The target is a sensory transduction regulator from the Streptomycetaceae, or possibly one domain of it. The site is a stretch of beta strands and the loops around them, and the binder is a helical miniprotein of 65 residues.

Target sequence: MTADHEAHPAHVLLHTDWSRLVKQWATTAGLPVHDEDTHVSLDVTRRQAAADDLHVHLTTSSRFLVAFITNGRTLGPGELARAAAAANAWNIEQLMPTLSVWNVRGKQPHLAGVCTLPLLCRMSQNDFDGTASGWVDQATTMFARCREVFRL

Starting binder: SSLGAEFIFDLMFRLLGRAEARGADPEEVEELLRALRRAEADAENGVNSSERRRLMARVDALRDQ

Predicted starting complex, target first:
């Protein structure tokens, strides 16, 4: 081991490095990634047959890194009230993800969980990977409850 | 994907409504303008020109407050 070179487990600023942290997390986890103009998208295949596959879309806005996590299922008009009830039930008991119906005015209304981190946050890659993996695990539980309790 | 872009536009729509309700500082207005200009450059990705024009007019109104 050379004392002159130190592998620095650097904490980096999310404002400057969020995209690199996301892409390295995806690579380590074997997740397909699409780097788009306004965001980064990831596909998360769940190994359990009953668990929904997830789609994660990450962008920055104002002072936050914002992650949208959805199961990709478009809500029908008859499902919107039930989806709102499911979101309320989850949000009362859980701090994150924050669940709501998105794209209500468009053609593809979706339930999506939202997770945020302040862009002023400094994180190592390990900290980010643990945080992002925790988001996916919670979202998996969240959508299972939507399916099992609210038939969504 | 087009779904990801839709979430981002819905977010921008919500942030614009929030800014209109309580006013916005110049930094918030600039962020909204940047987001709308980027969306305009991606017009071929499904965002229609009349919706963009309405959103731009709303941001311009914020700048004039």
């Amino acid at each position: 081991m050379t004392a002159d070179h130190e592998a620095h487990p650097a904490h980096v600023l999310l404002h400057t490095d969020w995209s690199r942290l996301v892409k390295q997390w995806a690579t380590t986890a074997g997740l397909p990634v699409h780097d788009e103009d306004t965001h980064v998208s990831l596909d998360v295949t769940r190994r359990q047959a009953a668990a929904d596959d997830l789609h994660v879309h990450l962008t920055t806005s104002s002072r936050f890194l914002v992650a949208f996590i959805t199961n990709g299922r478009t809500l029908g008009p008859g499902e919107l009230a039930r989806a709102a009830a499911a979101a309320n039930a989850w949000n009362i008991e859980q701090l994150m993800p924050t669940l709501s119906v998105w794209n209500v005015r468009g053609k593809q209304p979706h339930l999506a969980g939202v997770c945020t981190l302040p862009l002023l946050c400094r994180m190592s890659q390990n900290d980010f990977d643990g945080t992002a993996s925790g988001w996916v695990d919670q979202a998996t539980t969240m959508f299972a409850r939507c399916r099992e309790v609210f038939r969504l | 994907s087009s779904l990801g872009a839709e979430f981002i536009f819905d977010l921008m729509f919500r942030l614009l409504g929030r800014a209109e309700a309580r006013g916005a500082d110049p930094e918030e207005v600039e962020e909204l303008l940047r987001a709308l200009r980027r969306a305009e450059a991606d017009a071929e990705n499904g965002v229609n020109s009349s919706e963009r024009r309405r959103l731009m007019a709303r941001v311009d109104a914020l700048r004039d407050q």

Nothing here rests on a binding experiment: every structure and outcome is a prediction. Each step changes the running best, which at first is the starting binder.

Problem 1. Binder Leu3, in helix 1, packs against target His110, while Met56, in helix 3, has no steady partner. What do L3E and M56K do together?

Solution. Predicted binding is far weaker, and the binder has no reliable placement. Both changes swap a hydrophobic side chain for a charged one, and either could be responsible.

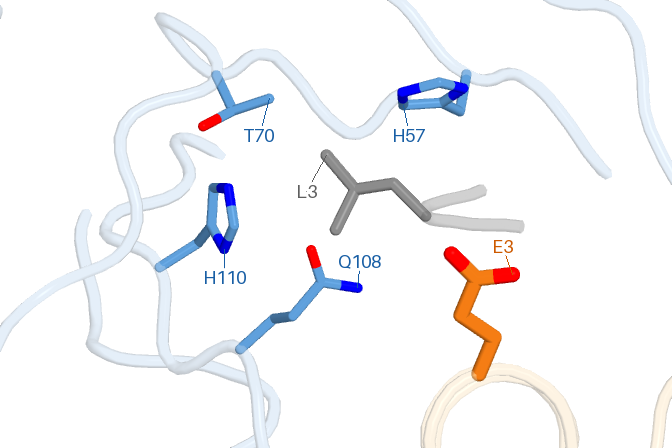
L3E overlaid on the earlier pose near target His57 and His110, with the old side chain gray, the new one orange and target residues blue. In every panel, a dashed line is a polar contact in that particular model; only those that persist from model to model count as bonds in the text.

Problem 2. Binder Phe7, in helix 1, lies against target His57, Phe68, Thr70, Trp102, His110 and Ala112. Asp60, in helix 3, makes no steady contact. How does F7Q with D60N fare?

Solution. It comes out far behind in the prediction, without a dependable pose. Losing the ring is the likelier cause, though the pair cannot establish that.

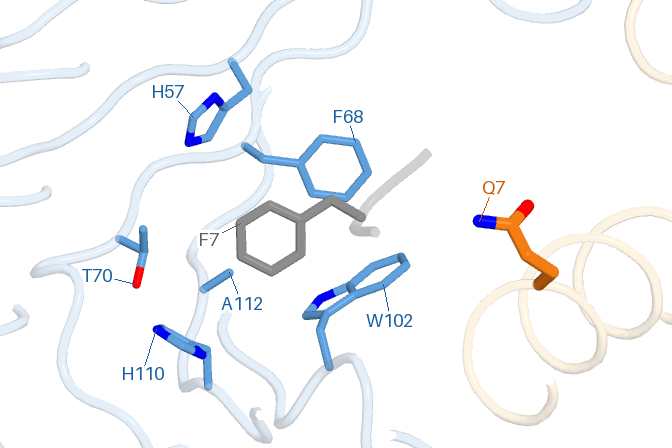
F7Q overlaid on the earlier pose, with target Phe68, Trp102 and His110.

Problem 3. Binder Arg14, in helix 1, hydrogen-bonds to the backbone of target Val101 and rests on target Trp102. Binder Arg38, in helix 2, touches target Thr38. What follows from R14Q and R38N?

Solution. The pair is predicted to destabilize the complex greatly, and its geometry becomes uncertain. The shorter, neutral amides may fail to reach the arginines' partners.

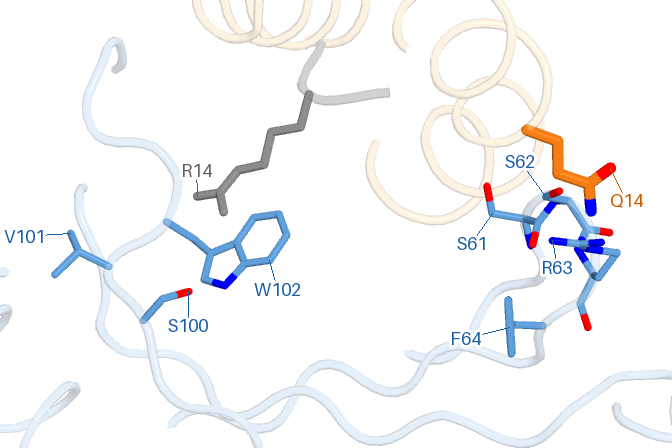
R14Q overlaid on the earlier pose, beside target Val101 and Trp102.

Problem 4. In helix 2, binder Glu31 packs on target Ser62 and hydrogen-bonds to its backbone, and binder Arg38 meets target Thr38. What about E31P with R38L?

Solution. The variant is a much poorer predicted binder, with no clear docking position. Proline cannot make glutamate's hydrogen bond and may kink the helix, but leucine could share the blame.

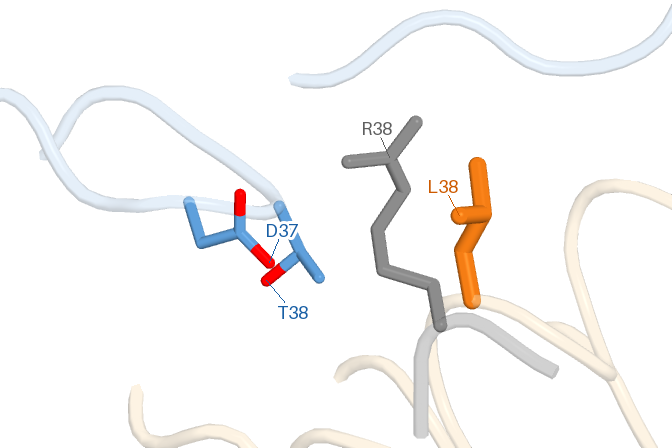
R38L overlaid on the earlier pose, near target Asp37 and Thr38.

Problem 5. Binder Met56 has no steady contact with the target. What does M56K do alone?

Solution. It is predicted to impair binding, and the pose is unreliable. The contacts do not explain this; perhaps methionine helps the binder's helices pack.

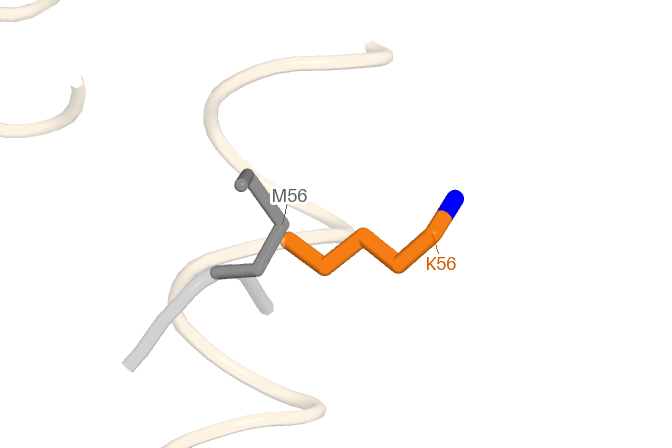
M56K, with no target residue close enough to draw.

Problem 6. In helix 1, binder Glu6 hydrogen-bonds to target Gln108, and binder Phe7 sits against the patch around target Phe68 and Trp102. How do E6H and F7Y fare?

Solution. Predicted binding weakens sharply, leaving no trustworthy pose. Tyrosine's hydroxyl may crowd the patch, or histidine may be a poor partner for target Gln108.

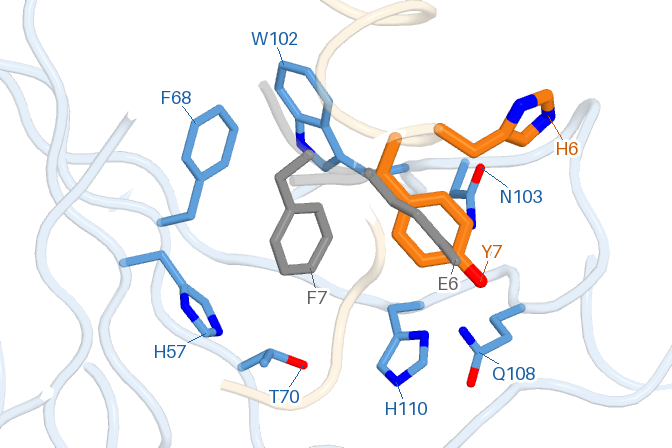
F7Y and E6H overlaid on the earlier pose, with target Phe68, Trp102 and Gln108.

Problem 7. Binder Arg14 and Glu31 hydrogen-bond to the target backbone at Val101 and Ser62, respectively. What happens with R14A and E31S?

Solution. The prediction puts this variant far behind and cannot place it firmly. Both side chains are probably too short for the old bonds, but their effects cannot be separated.

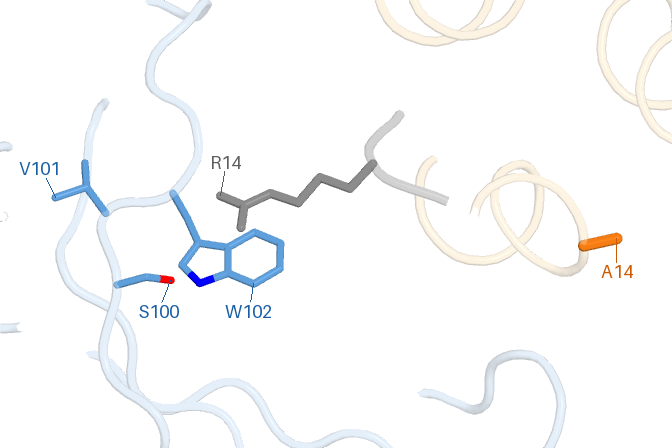
R14A overlaid on the earlier pose, beside target Val101 and Trp102.

Problem 8. Binder Phe7 contacts the target's aromatic patch, including Phe68 and Trp102. What does F7Q do by itself?

Solution. It is predicted to impair binding severely, with no settled pose. This change alone could account for step 2. A flexible, polar amide presumably cannot cover the surface that the flat ring does.

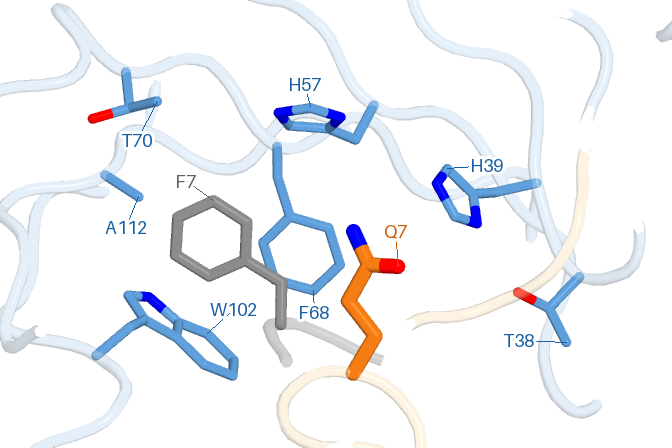
F7Q overlaid on the earlier pose, with target His57, Phe68 and Trp102.

Problem 9. Binder Leu3 leans on target His110. What is the effect of L3E alone?

Solution. Predicted binding is much weaker and the placement doubtful, so this change would suffice to explain step 1. Glutamate likely pays a penalty for shedding water where leucine packed comfortably.

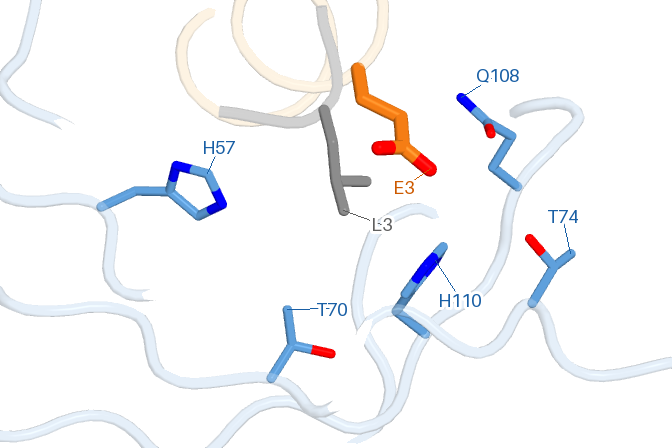
L3E overlaid on the earlier pose, near target Thr70 and His110.

Problem 10. Binder Ile8, in helix 1, packs on target Thr38, His39 and Thr59. Binder Asp42, in helix 2, lies near the like charge of target Asp37. How do I8V and D42R fare?

Solution. They yield a far poorer predicted binder that lacks a convincing pose. Reversing the charge should ease repulsion, but any benefit may be outweighed by valine's smaller surface or arginine's bulk.

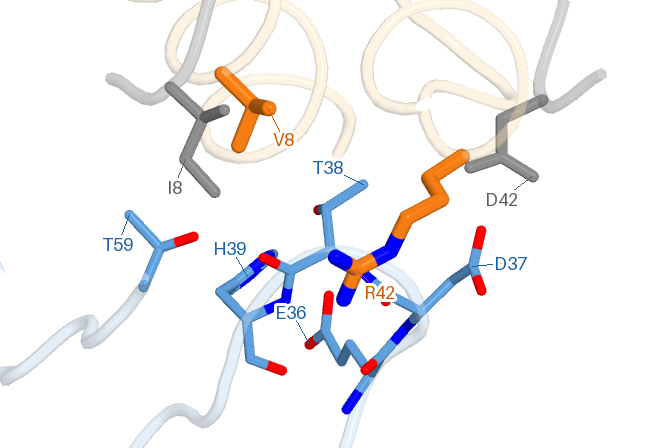
D42R and I8V overlaid on the earlier pose, with target Asp37, His39 and Thr59.

Problem 11. Binder Arg14 lies along target Trp102 and bonds to the backbone of target Val101. What does R14W do?

Solution. It is predicted to destabilize the complex greatly, and no firm pose emerges. With steps 3 and 7, this suggests that the position needs arginine's combination of reach and hydrogen-bond donors.

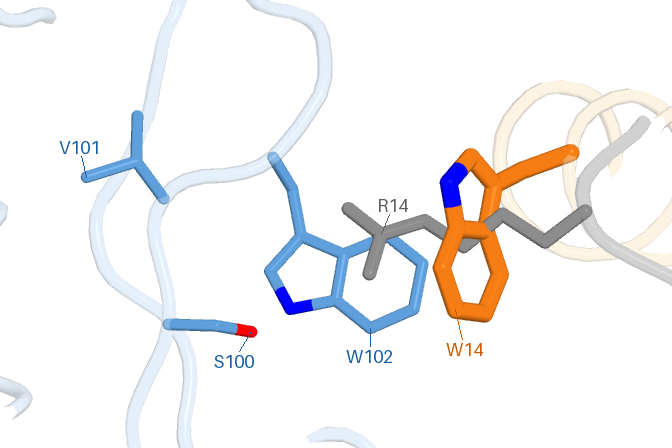
R14W beside target Ser100, Val101 and Trp102.

Problem 12. Binder Leu3 packs against target His110. How does L3I compare?

Solution. It comes out behind in the prediction, though less so than L3E, and its pose is uncertain. Shape seems to matter as well as hydrophobicity: isoleucine branches nearer the backbone and suits helices less well.

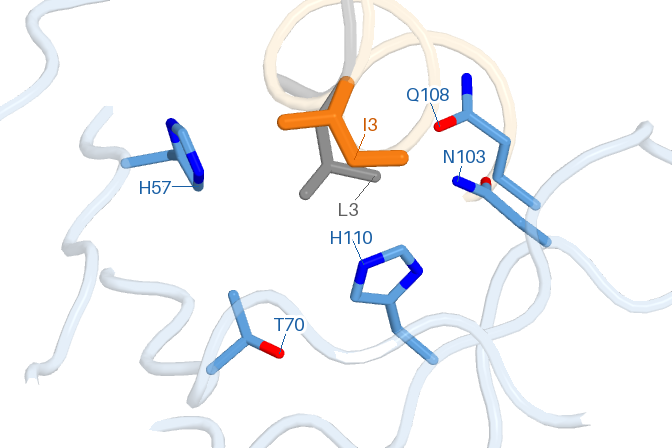
L3I near target His57, Thr70 and His110.

Problem 13. Binder Leu33, in helix 2, has no steady target contact. What does L33S do?

Solution. Predicted binding is far stronger, and this variant becomes the running best. Ser33 makes no steady contact either, but the interface shifts elsewhere. Binder Glu40 forms a salt bridge with target Arg105, binder Arg53 forms one with target Asp37, and binder Arg52 packs on target Thr38. Binder Asp42 no longer sits near target Asp37. The small serine may let the helices rearrange so that opposite charges meet.

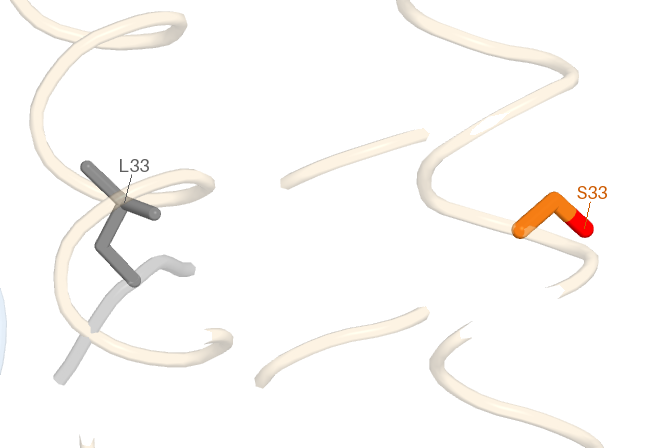
L33S with the old binder overlaid on the new pose, and no target residue close enough to draw.

Problem 14. In the running best, binder Asp60 packs on target Ser61 and Ser62, hydrogen-bonding to Ser61 and to the backbone of Ser62. What does D60F do?

Solution. Predicted binding is weaker. Phenylalanine keeps the packing but loses the hydrogen bonds, so this serine loop appears to prefer a polar partner.

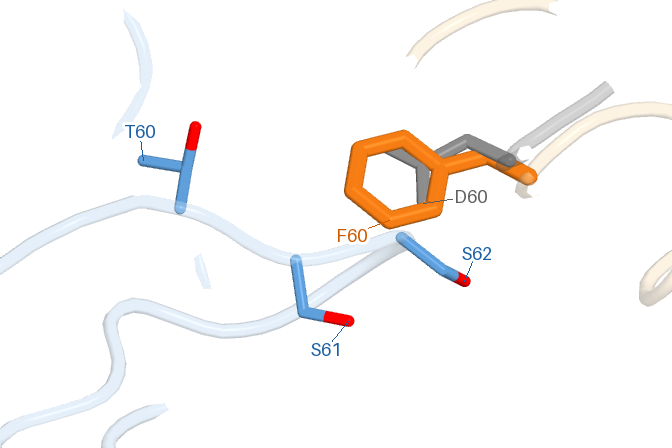
D60F beside target Thr60, Ser61 and Ser62.

Problem 15. In helix 3, binder Arg52 packs on target Thr38, and binder Asp60 bonds to the target's serine loop. What about R52M with D60N?

Solution. Predicted binding is about the same, and the pair is not kept. Met52 still packs on target Thr38, while Asn60 retains only the backbone bond to target Ser62, which may be enough. Binder Phe13 and Glu40 lose contact with target Arg105, so gains and losses could be cancelling.

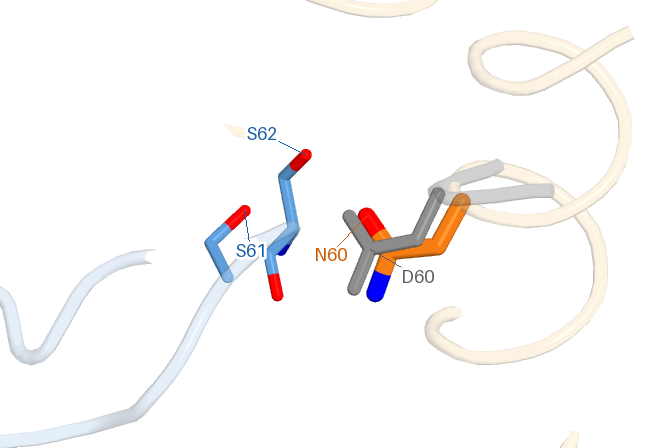
D60N beside target Ser61 and Ser62.

Problem 16. Binder Phe7 now touches target Asn103 as well as its earlier partners. How does F7Q fare with Ser33 present?

Solution. It is predicted to impair binding heavily. Gln7 still touches target Phe68 and Trp102 and hydrogen-bonds to target His110, but the rest of the ring's packing goes, and binder Ile8 leaves target Thr38. The new bond apparently cannot replace broad nonpolar contact.

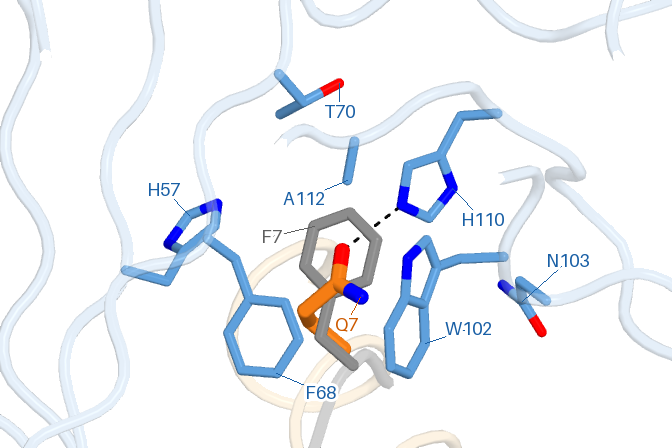
F7Q among target His57, Phe68, Trp102 and His110.

Problem 17. Binder Arg52 packs on target Thr38, and binder Arg63, also in helix 3, only grazes target Ser62. What do R52M and R63V do?

Solution. The pair is predicted to stabilize the complex and joins L33S in the running best. Met52 and Val63 keep much the same contacts, and binder Asp60 loses its bond to target Ser61, so the contacts do not explain the gain. Removing positive charge near the target's own Arg63 may help, but neither change is tested alone.

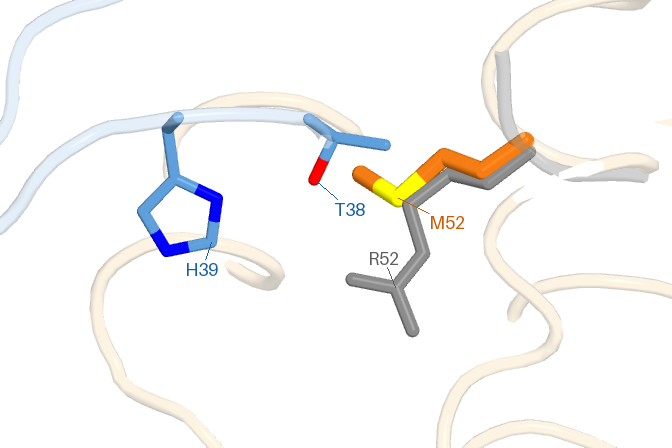
R52M beside target Thr38 and His39.

Problem 18. Binder Asp64, near the end of helix 3, packs on and hydrogen-bonds to target Ser62. What does D64T do?

Solution. Predicted binding is essentially unchanged, and the running best stands. Thr64 merely brushes target Arg63, and binder Asp60 stops packing on target Ser61. These edge contacts probably contribute little.

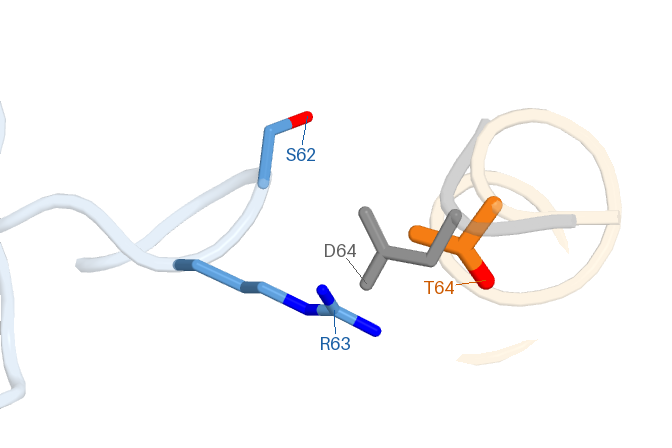
D64T near target Ser62 and Arg63.

Problem 19. Binder Glu6 hydrogen-bonds to target Gln108. How does E6Q compare?

Solution. It comes out level in the prediction and is not adopted. Gln6 bonds to both target Gln108 and Asn103, suggesting that a neutral polar group serves as well as a charge here.

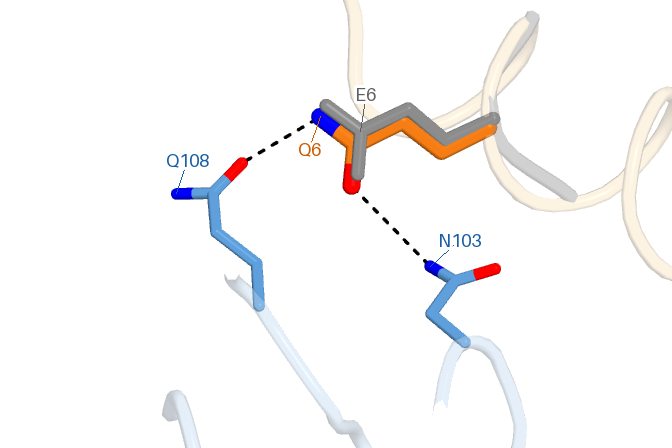
E6Q with target Asn103 and Gln108.

The best design overall comes from step 17 and carries L33S, R52M and R63V. Its predicted binding is far stronger than the starting binder's, and its interface is modelled with confidence.

Final binder: SSLGAEFIFDLMFRLLGRAEARGADPEEVEELSRALRRAEADAENGVNSSEMRRLMARVDALVDQ

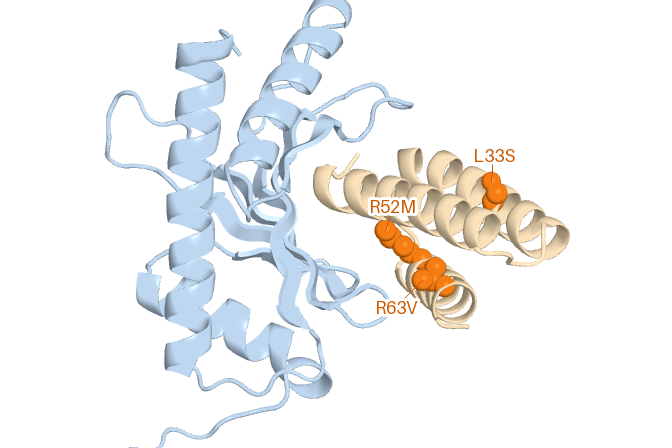
The whole final complex, with the target pale blue, the binder pale orange and the side chains that differ from the start as orange spheres.

The predictions favor a binder anchored by helix 1: phenylalanine at position 7 on the target's Phe68 and Trp102 patch, leucine at 3 against target His110, and arginine at 14 reaching the backbone of target Val101. Binder Ile8, Asp10 and Leu11 add contacts, though none is tested alone, and position 6 accepts glutamate or glutamine.

Around that anchor, they favor serine over leucine at binder position 33, which accompanies the pairing of binder Glu40 with target Arg105 and binder Arg53 with target Asp37. They also favor Met52 together with Val63, and a hydrogen-bonding side chain at 60, while position 64 appears more forgiving. The changes to avoid are glutamine at 7, glutamate or isoleucine at 3, tryptophan at 14, phenylalanine at 60 and, at least in the starting binder, lysine at 56.